Biochemist: The target is the ribonuclease VapC from Nitrospirales, possibly a single domain of it. The site is mostly helical, with adjoining strand and loop residues. The binder is a nanobody, numbered sequentially along its chain.

Target: MTLVIDANVGLKWFIEEPRSSAARKILEKGGSFIAPDIVIPEICNVVWKKVKNQEITPEQGQAIVTNVSMIFDHIVSSSELAKRAFDLAVQFNHPVYDCLYLALAERESITLVTDDAKLMTVAKKAKLARFVQAL

Starting nanobody: QVQLQESGGGSVQAGGSLRLSCVASGSLFRYMIVDWYRQAPGKQRELVAGIYRERYINYGDFVKGRFTISRDNAKNTVYLQMDSLKPEDTAVYYCAARSILLVEPSGTYWGHGTQVTVSS

Modelled complex:
């Protein structure tokens, strides 16, 4: 099965956080993972913040950044998703970068896995709840 | 905890073939980089081949097309097909695995090794 994975879920595969156990179960089931191209800089930026805040070492951060792209089977250019993501963002007053994930899930008819309650709410309002699953 | 078990070693005459297997425990094997290393007596351990999934494959320079690494994720197994064997391939062959998911300096798991002996 193929899933759209947001940055917060993907991060839990590398750093222990609340609900990391649930994120690991997704890996154990197997399948393919896709995301918009912004997933990489989003994960890298959170990793940078965690290094800055001494939650992980610089060496651990560098290792995560080196490996992060290897877990995704396909990364989709945000330019392909921008028009639909922008429309969702305007209509539901939600950041475009989050709406890229929802746009990808809709376009491919693939479930987005997220633990972002605000994005779940947008999906319900947009009548896209069938394409989104909570972590 | 990942446990690795090598098999398929043995004695063969030069020019022969052997197929090594490395079976791994654990549910996240597909997210591990798996390498074969070898070590001959008095020599440093050297990389033979590495694989991540079906698409990130590399070989040590001495292999020169004679060996092929592959994996079967359904069986949690990595194979090393060794053809055109030479006496200089005589060594203990080790399977090693490391996860891309949690990267730590000491996160490599090693098997016990399997002896390969190639006689003239």
């Amino acid at each position: 099965m193929t899933l759209v994975i947001d940055a917060n879920v993907g991060l839990k595969w590398f750093i222990e956080e609340p609900r990391s156990s649930a994120a690991r179960k997704i890996l154990e089931k197997g399948g393919s993972f896709i995301a918009p191209d912004i997933v990489i800089p989003e994960i890298c930026n959170v990793v940078w913040k965690k290094v800055k805040n001494q939650e992980i070492t610089p060496e651990q951060g560098q290792a995560i950044v080196t490996n992060v792209s290897m877990i995704f089977d396909h990364i989709v250019s945000s330019s392909e998703l921008a028009k639909r993501a922008f429309d969702l963002a305007v209509q539901f007053n939600h950041p475009v970068y989050d709406c890229l994930y929802l746009a990808l899930a809709e376009r491919e008819s693939i479930t987005l896995v997220t633990d972002d309650a605000k994005l779940m709410t947008v999906a319900k309002k947009a009548k896209l709840a069938r394409f989104v699953q909570a972590l | 905890q990942v446990q690795l078990q090598e098999s398929g070693g043995g004695s063969v005459q030069a020019g022969g073939s052997l197929r090594l297997s490395c079976v791994a425990s654990g549910s996240l094997f597909r997210y591990m980089i798996v390498d074969w290393y070898r070590q001959a007596p008095g020599k440093q351990r050297e990389l033979v081949a590495g694989i991540y999934r079906e698409r990130y494959i590399n070989y040590g320079d001495f292999v020169k097309g004679r060996f092929t690494i592959s994996r079967d994720n359904a069986k949690n197994t990595v194979y090393l097909q060794m053809d055109s064997l030479k006496p200089e391939d005589t060594a203990v062959y080790y399977c090693a695995a490391r996860s891309i998911l949690l990267v730590e300096p000491s996160g490599t798991y090693w098997g016990h090794g399997t002896q390969v002996t190639v006689s003239s």

Structural biologist: All structures and outcomes here are computed, not measured. Initially, the binder's CDR1 lies against target Leu27, Glu28, Phe33 and Ile71. CDR2 meets target Met70, Phe72 and Asp73, while CDR3 reaches Leu27, Ala63, Asn67, Met70 and Ile71.

Biochemist: Each trial mutates the incumbent, the best binder so far. Does P105Q, in CDR3, improve predicted binding?

Structural biologist: Yes, a predicted improvement, and it becomes the incumbent. Neither proline nor glutamine holds a steady contact. However, binder residues 102 to 104 gain hydrogen bonds to the backbone of target Trp13, Phe14 and Glu16, while binder Arg30 loses its bond to target Gly31. Removing proline's constraint may let the loop settle differently.

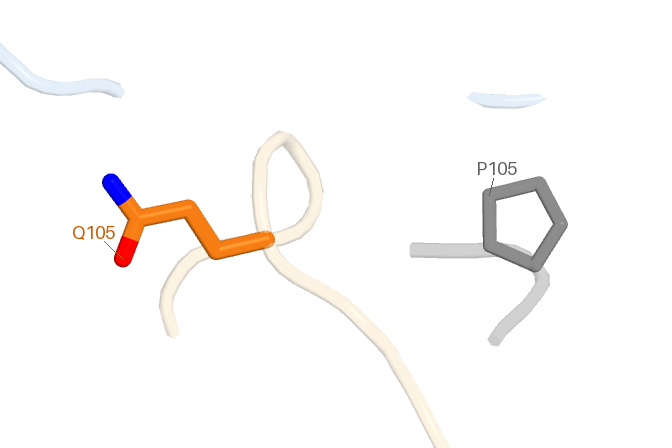
P105Q, with the old binder overlaid on the new pose and no target residue near enough to draw; close-ups show old side chains gray, new ones orange and target residues blue. Each close-up shows one of several predicted models, with close polar atoms joined by dashes; a bond that most other predictions lack is treated as absent in the text.

Biochemist: Is the variant with R53S, L101F and V103I predicted to bind more tightly?

Structural biologist: Yes, it is modelled as tighter, and all three mutations carry forward. In CDR3, Leu101 touched target Leu27; Phe101 also reaches Trp13, Phe14 and Ile71. Ile103 lies against target Phe14, Gln60, Ala63 and Ile64, though the bonds to the backbone around Phe14 disappear. In CDR2, Ser53 gives up the salt bridge to target Asp73, which binder Arg30 takes over, and binder Glu104 bonds to target Gln60. Fuller hydrophobic burial plausibly helps, but no mutation is isolated.

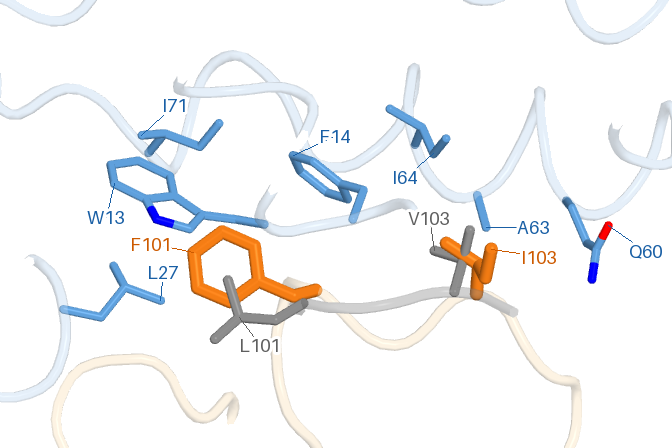
V103I and L101F with target Trp13, Phe14, Leu27, Gln60, Ala63, Ile64 and Ile71.

Biochemist: How does predicted affinity change with Y31K, Y52W, Y56L and F101S?

Structural biologist: It falls sharply, and no reliable pose emerges. In the incumbent, Tyr31 of CDR1 covers target Leu27 and Phe33, while Tyr52 and Tyr56 of CDR2 touch Met70. All those rings change along with Phe101, so blame cannot be assigned.

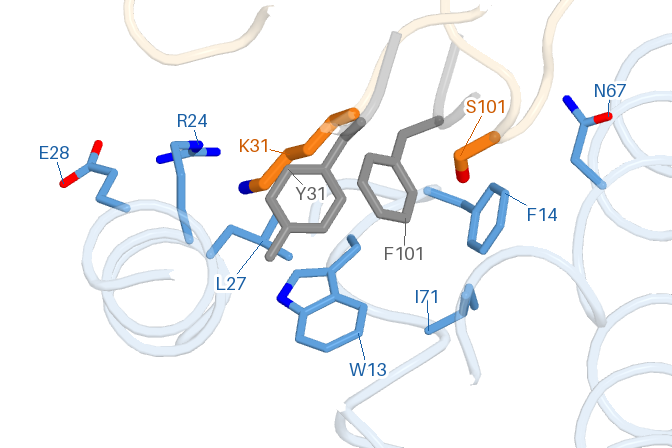
F101S and Y31K overlaid on the earlier pose, with target Trp13, Phe14, Leu27 and Ile71.

Biochemist: Could Y56L, F101N and I103V cost the binder some grip?

Structural biologist: Yes, the predicted grip loosens greatly, leaving the placement uncertain. All three side chains shrink, and polar asparagine probably suits Phe101's greasy surroundings poorly.

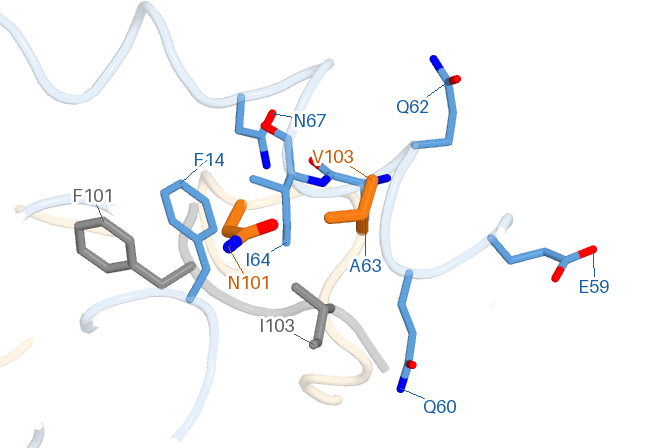
I103V and F101N overlaid on the earlier pose, with target Phe14, Gln60, Ala63 and Ile64.

Biochemist: Do Y31E, Y52E and R55H represent an improvement?

Structural biologist: No, a large predicted regression, without a trustworthy pose. Carboxylates replace rings that rested on hydrophobic side chains, which may be costly. The mutations also remove binder Arg55, which hydrogen-bonded to the backbone of target Phe72.

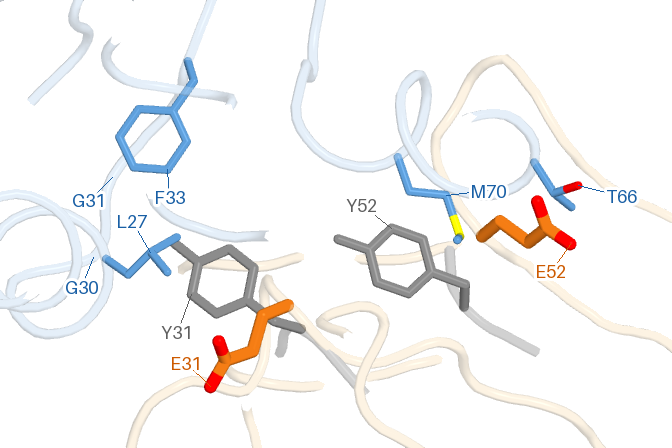
Y31E and Y52E with target Leu27, Phe33 and Met70.

Biochemist: Do R98Q, F101L, I103V and E104V together bind more tightly than the incumbent?

Structural biologist: No, predicted binding is weaker. Of Phe101's target partners, Leu101 keeps only Leu27. Val103 loses target Phe14 and Gln60, and Val104 cannot hydrogen-bond to Gln60. Position 98 has no steady contact either way. Binder Tyr31 regains target Ile71, but CDR3's reduced coverage seems to outweigh that.

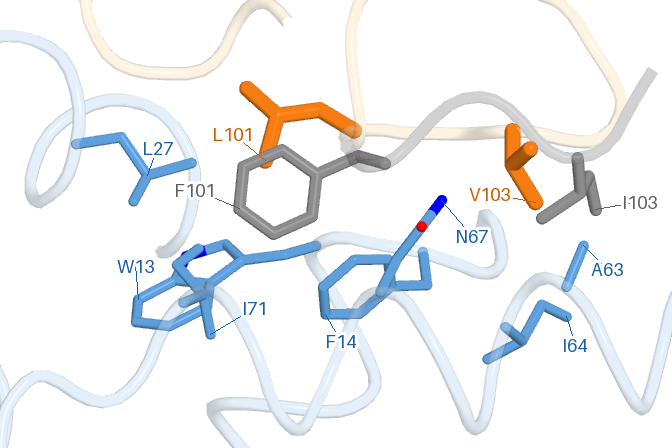
I103V and F101L with target Trp13, Phe14, Leu27, Ala63 and Ile64.

Biochemist: Describe the predicted change from Y52M, I100W, F101M and I103L.

Structural biologist: Predicted affinity drops steeply, with no dependable pose. Binder Ile100 had nestled against target Asn67 and Met70, its backbone bonding to Asn67. Every replacement is hydrophobic, which suggests that shape matters too.

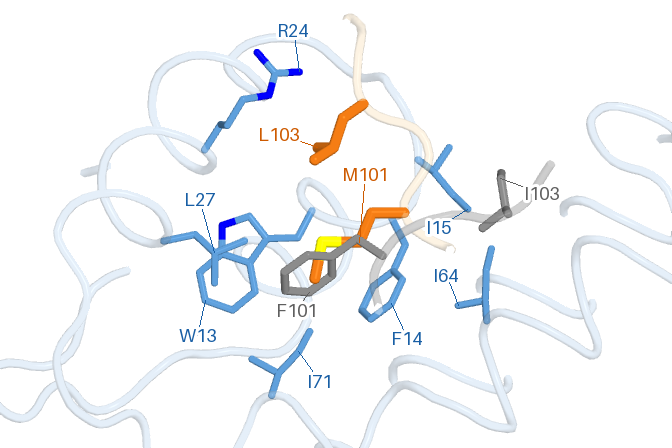
F101M and I103L with target Trp13, Phe14, Leu27, Ile64 and Ile71.

Biochemist: Could Y31E, F101Y and I103T loosen the grip?

Structural biologist: Yes, considerably, in the prediction. Tyr101 keeps phenylalanine's partners, but Thr103 holds no steady contact, and Glu31 trades target Leu27 and Phe33 for a salt bridge with Arg24. The binder's links to target Asp73 and Gln60 also go. The new charge pair apparently cannot repay those losses.

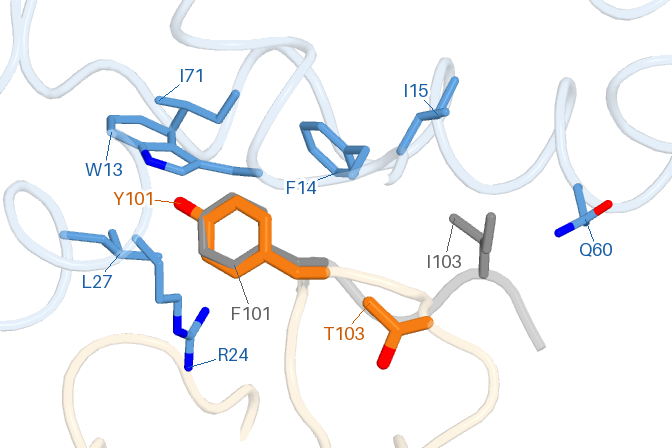
F101Y and I103T with target Trp13, Phe14, Leu27, Gln60 and Ile71.

Biochemist: Is Y52F alone an improvement?

Structural biologist: No, predicted binding is about the same, so the incumbent stays. Either ring rests against target Met70, suggesting that the hydroxyl is dispensable.

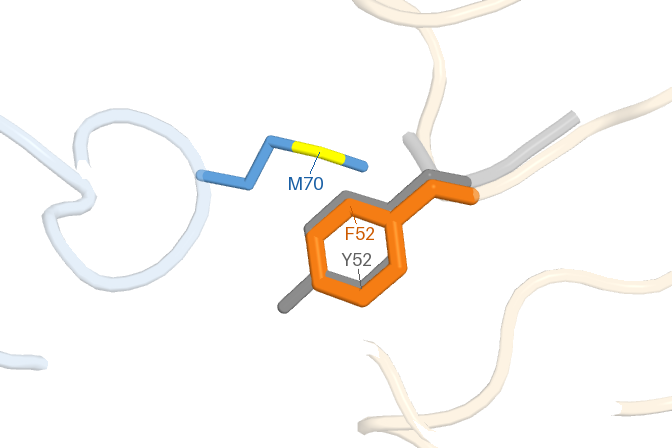
Y52F with target Met70.

Biochemist: Does the Y52W, F101L and I103D variant bind more tightly?

Structural biologist: No, it is predicted to be far weaker. Trp52 still touches target Met70, but Leu101 retains only Leu27. Asp103 abandons isoleucine's contacts to pair with target Arg24, and binder Glu104 loses target Gln60. Again, a salt bridge seems poor compensation for hydrophobic contact.

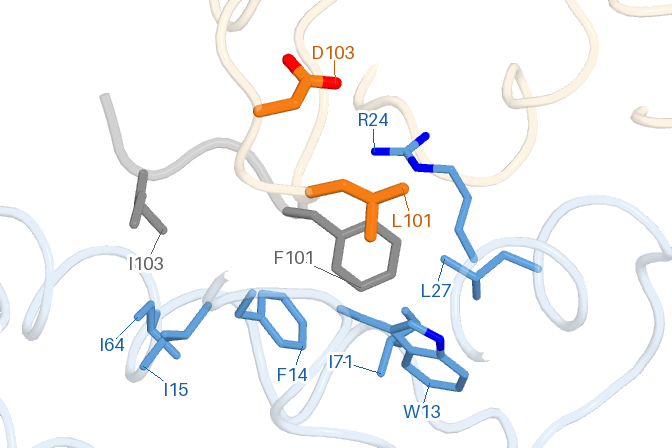
F101L and I103D with target Trp13, Phe14, Arg24, Leu27 and Ile64.

Biochemist: What happens to predicted affinity with Y31Q, Y52G, F101I and I103Y?

Structural biologist: It falls a long way, and the binder cannot be placed with confidence. Rings that met target Leu27, Met70 and Phe14 vanish while position 103 grows bulkier; any of these could contribute.

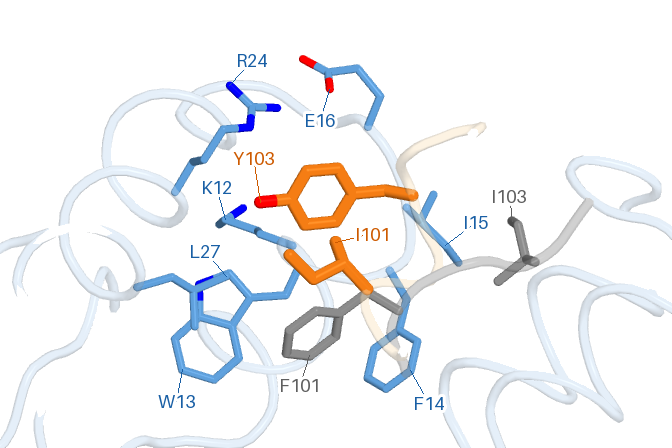
I103Y and F101I overlaid on the earlier pose, with target Trp13, Phe14 and Leu27.

Biochemist: Could F101R by itself cost some grip?

Structural biologist: Yes, the modelled grip loosens greatly. Arginine still lies along target Trp13 and Leu27 but loses Phe14 and Ile71. This single mutation implicates position 101 directly: a flexible, charged chain probably fills that hydrophobic patch less well than a flat ring.

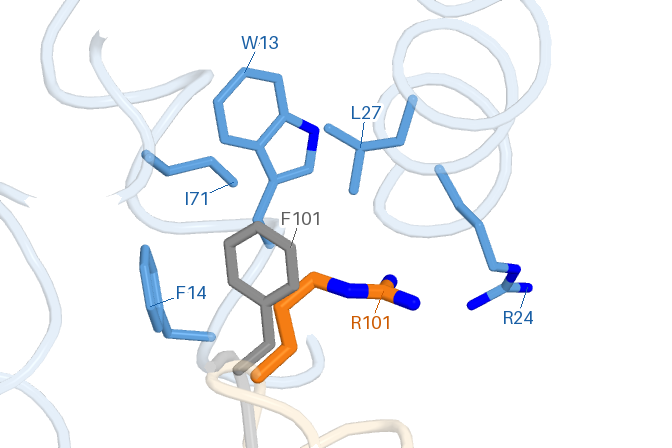
F101R with target Trp13, Phe14, Arg24, Leu27 and Ile71.

Biochemist: Do Y52F, R98K, L102S and T108V improve binding?

Structural biologist: Yes, a predicted improvement, and this becomes the incumbent. Phe52 keeps target Met70, position 102 only grazes target Ala63 before and after, and positions 98 and 108 have no steady contacts. The contacts do not explain the gain. Since Y52F alone was neutral, the CDR3 mutations or the combination presumably account for it.

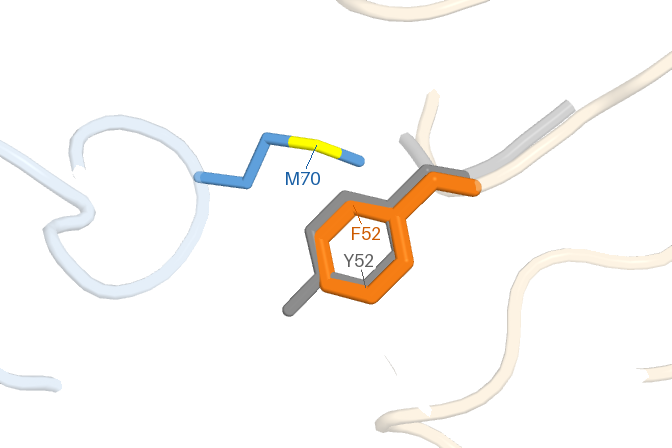
Y52F with target Met70.

Biochemist: Does I100T bind more tightly than this incumbent?

Structural biologist: No, predicted binding is much weaker, and the pose shifts. Thr100 still hydrogen-bonds to target Asn67 but leaves Met70 for Phe14, Ala63 and Ile64. Despite some new contacts elsewhere, binder Arg30 and Arg55 lose their bonds to the target backbone, and binder Ile103 loses target Gln60. Isoleucine may therefore help hold the whole interface in register.

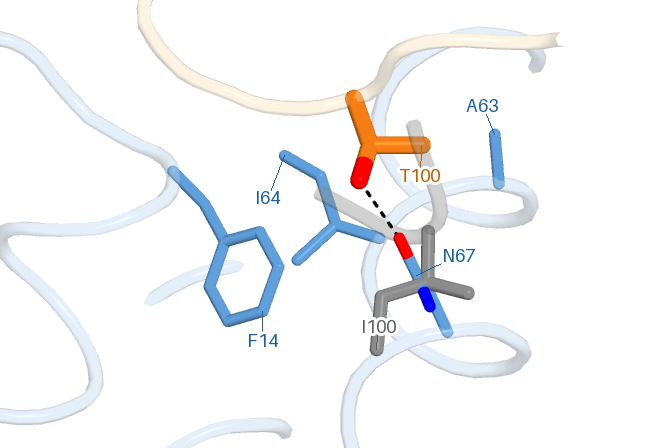
I100T, with the old binder overlaid on the new pose, beside target Phe14, Ala63, Ile64 and Asn67.

Biochemist: Describe the predicted effect of F52R, Y56D and I100Y.

Structural biologist: Predicted affinity falls sharply. Tyr100 preserves isoleucine's contacts, and Arg52 keeps target Met70 while bonding to Asn67. But Asp56 and binder Ile33 lose Met70, binder Tyr31 loses target Phe33, and binder Arg55 loses target Phe72. Surrounding methionine with charges may be the problem.

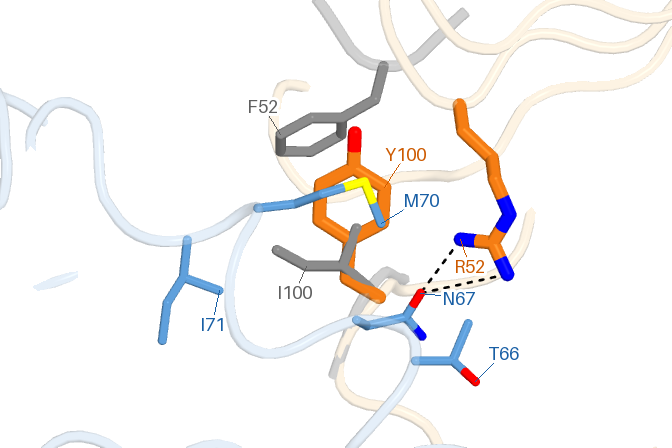
I100Y and F52R with target Asn67, Met70 and Ile71.

Biochemist: Could L28M, I100L and F101I weaken the hold?

Structural biologist: Yes, the predicted hold is far weaker. In CDR1, Met28 keeps leucine's contacts with target Leu27 and Glu28. Leu100 stays against target Asn67 and Met70 but loses its backbone hydrogen bond, and Ile101 exchanges target Phe14 and Ile71 for Arg24. Binder Glu104 loses target Gln60, and gains by binder Tyr31 and Arg55 apparently fall short.

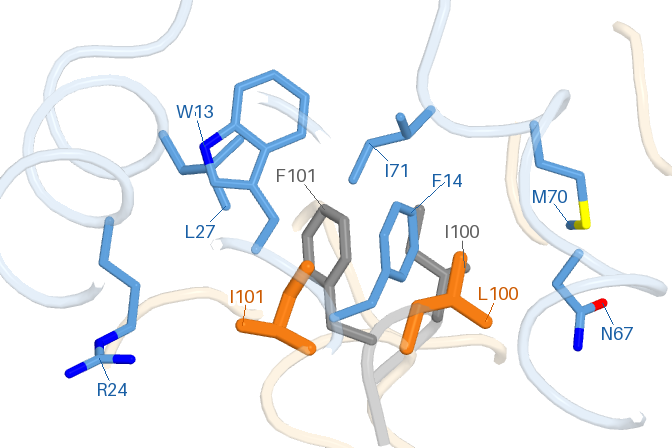
F101I and I100L with target Trp13, Phe14, Arg24, Leu27, Asn67 and Met70.

Biochemist: Do Y31H, Y56R, F101I and S102D represent an improvement?

Structural biologist: No, a large predicted regression. His31 loses target Phe33, Ile101 loses target Ile71, and Asp102 has no steady contact. Arg56 keeps target Met70 and bonds to the backbone of Ser69, Met70 and Phe72, while binder Arg55 lets go of Phe72. The added hydrogen bonds seemingly cannot offset the thinner hydrophobic coverage.

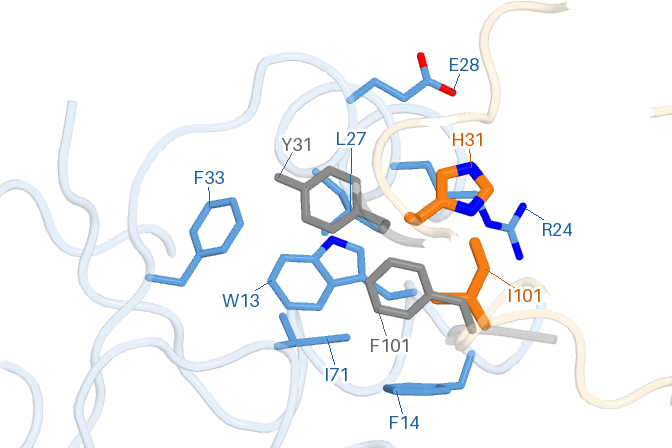
F101I and Y31H with target Trp13, Phe14, Leu27, Phe33 and Ile71.

Biochemist: Which design is best overall?

Structural biologist: The one carrying Y52F, R53S, R98K, L101F, L102S, V103I, P105Q and T108V. It is predicted to bind far better than the start, with moderate confidence in its interface.

Final nanobody: QVQLQESGGGSVQAGGSLRLSCVASGSLFRYMIVDWYRQAPGKQRELVAGIFSERYINYGDFVKGRFTISRDNAKNTVYLQMDSLKPEDTAVYYCAAKSIFSIEQSGVYWGHGTQVTVSS

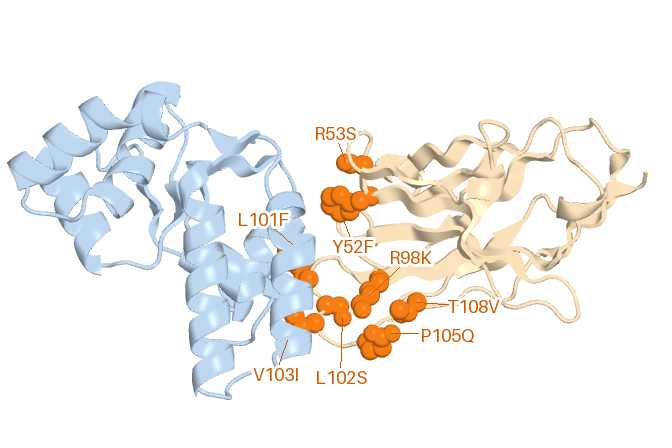
The final complex, with target pale blue, binder pale orange and side chains differing from the start as orange spheres.

Biochemist: So what does this target want from a binder?

Structural biologist: The predictions favor well-fitted hydrophobic side chains in CDR3: Phe101 across target Trp13, Phe14, Leu27 and Ile71; Ile100 against target Asn67 and Met70; and Ile103 against target Phe14, Gln60 and Ile64. Single mutations support the first two, whereas Ile103 rests on combined changes.

The favored design also keeps Leu28 and Tyr31 over target Leu27, with Ile33, Tyr56 and either phenylalanine or tyrosine at 52 around target Met70. Binder Arg30, Arg55 and Glu104 add hydrogen bonds to target Gly31, Phe72 and Gln60, respectively, and glutamine is preferred to proline at binder position 105.

The predictions argue against charged or small polar residues at the hydrophobic positions, trading that coverage for salt bridges to target Arg24, and assuming that any hydrophobic side chain will fit.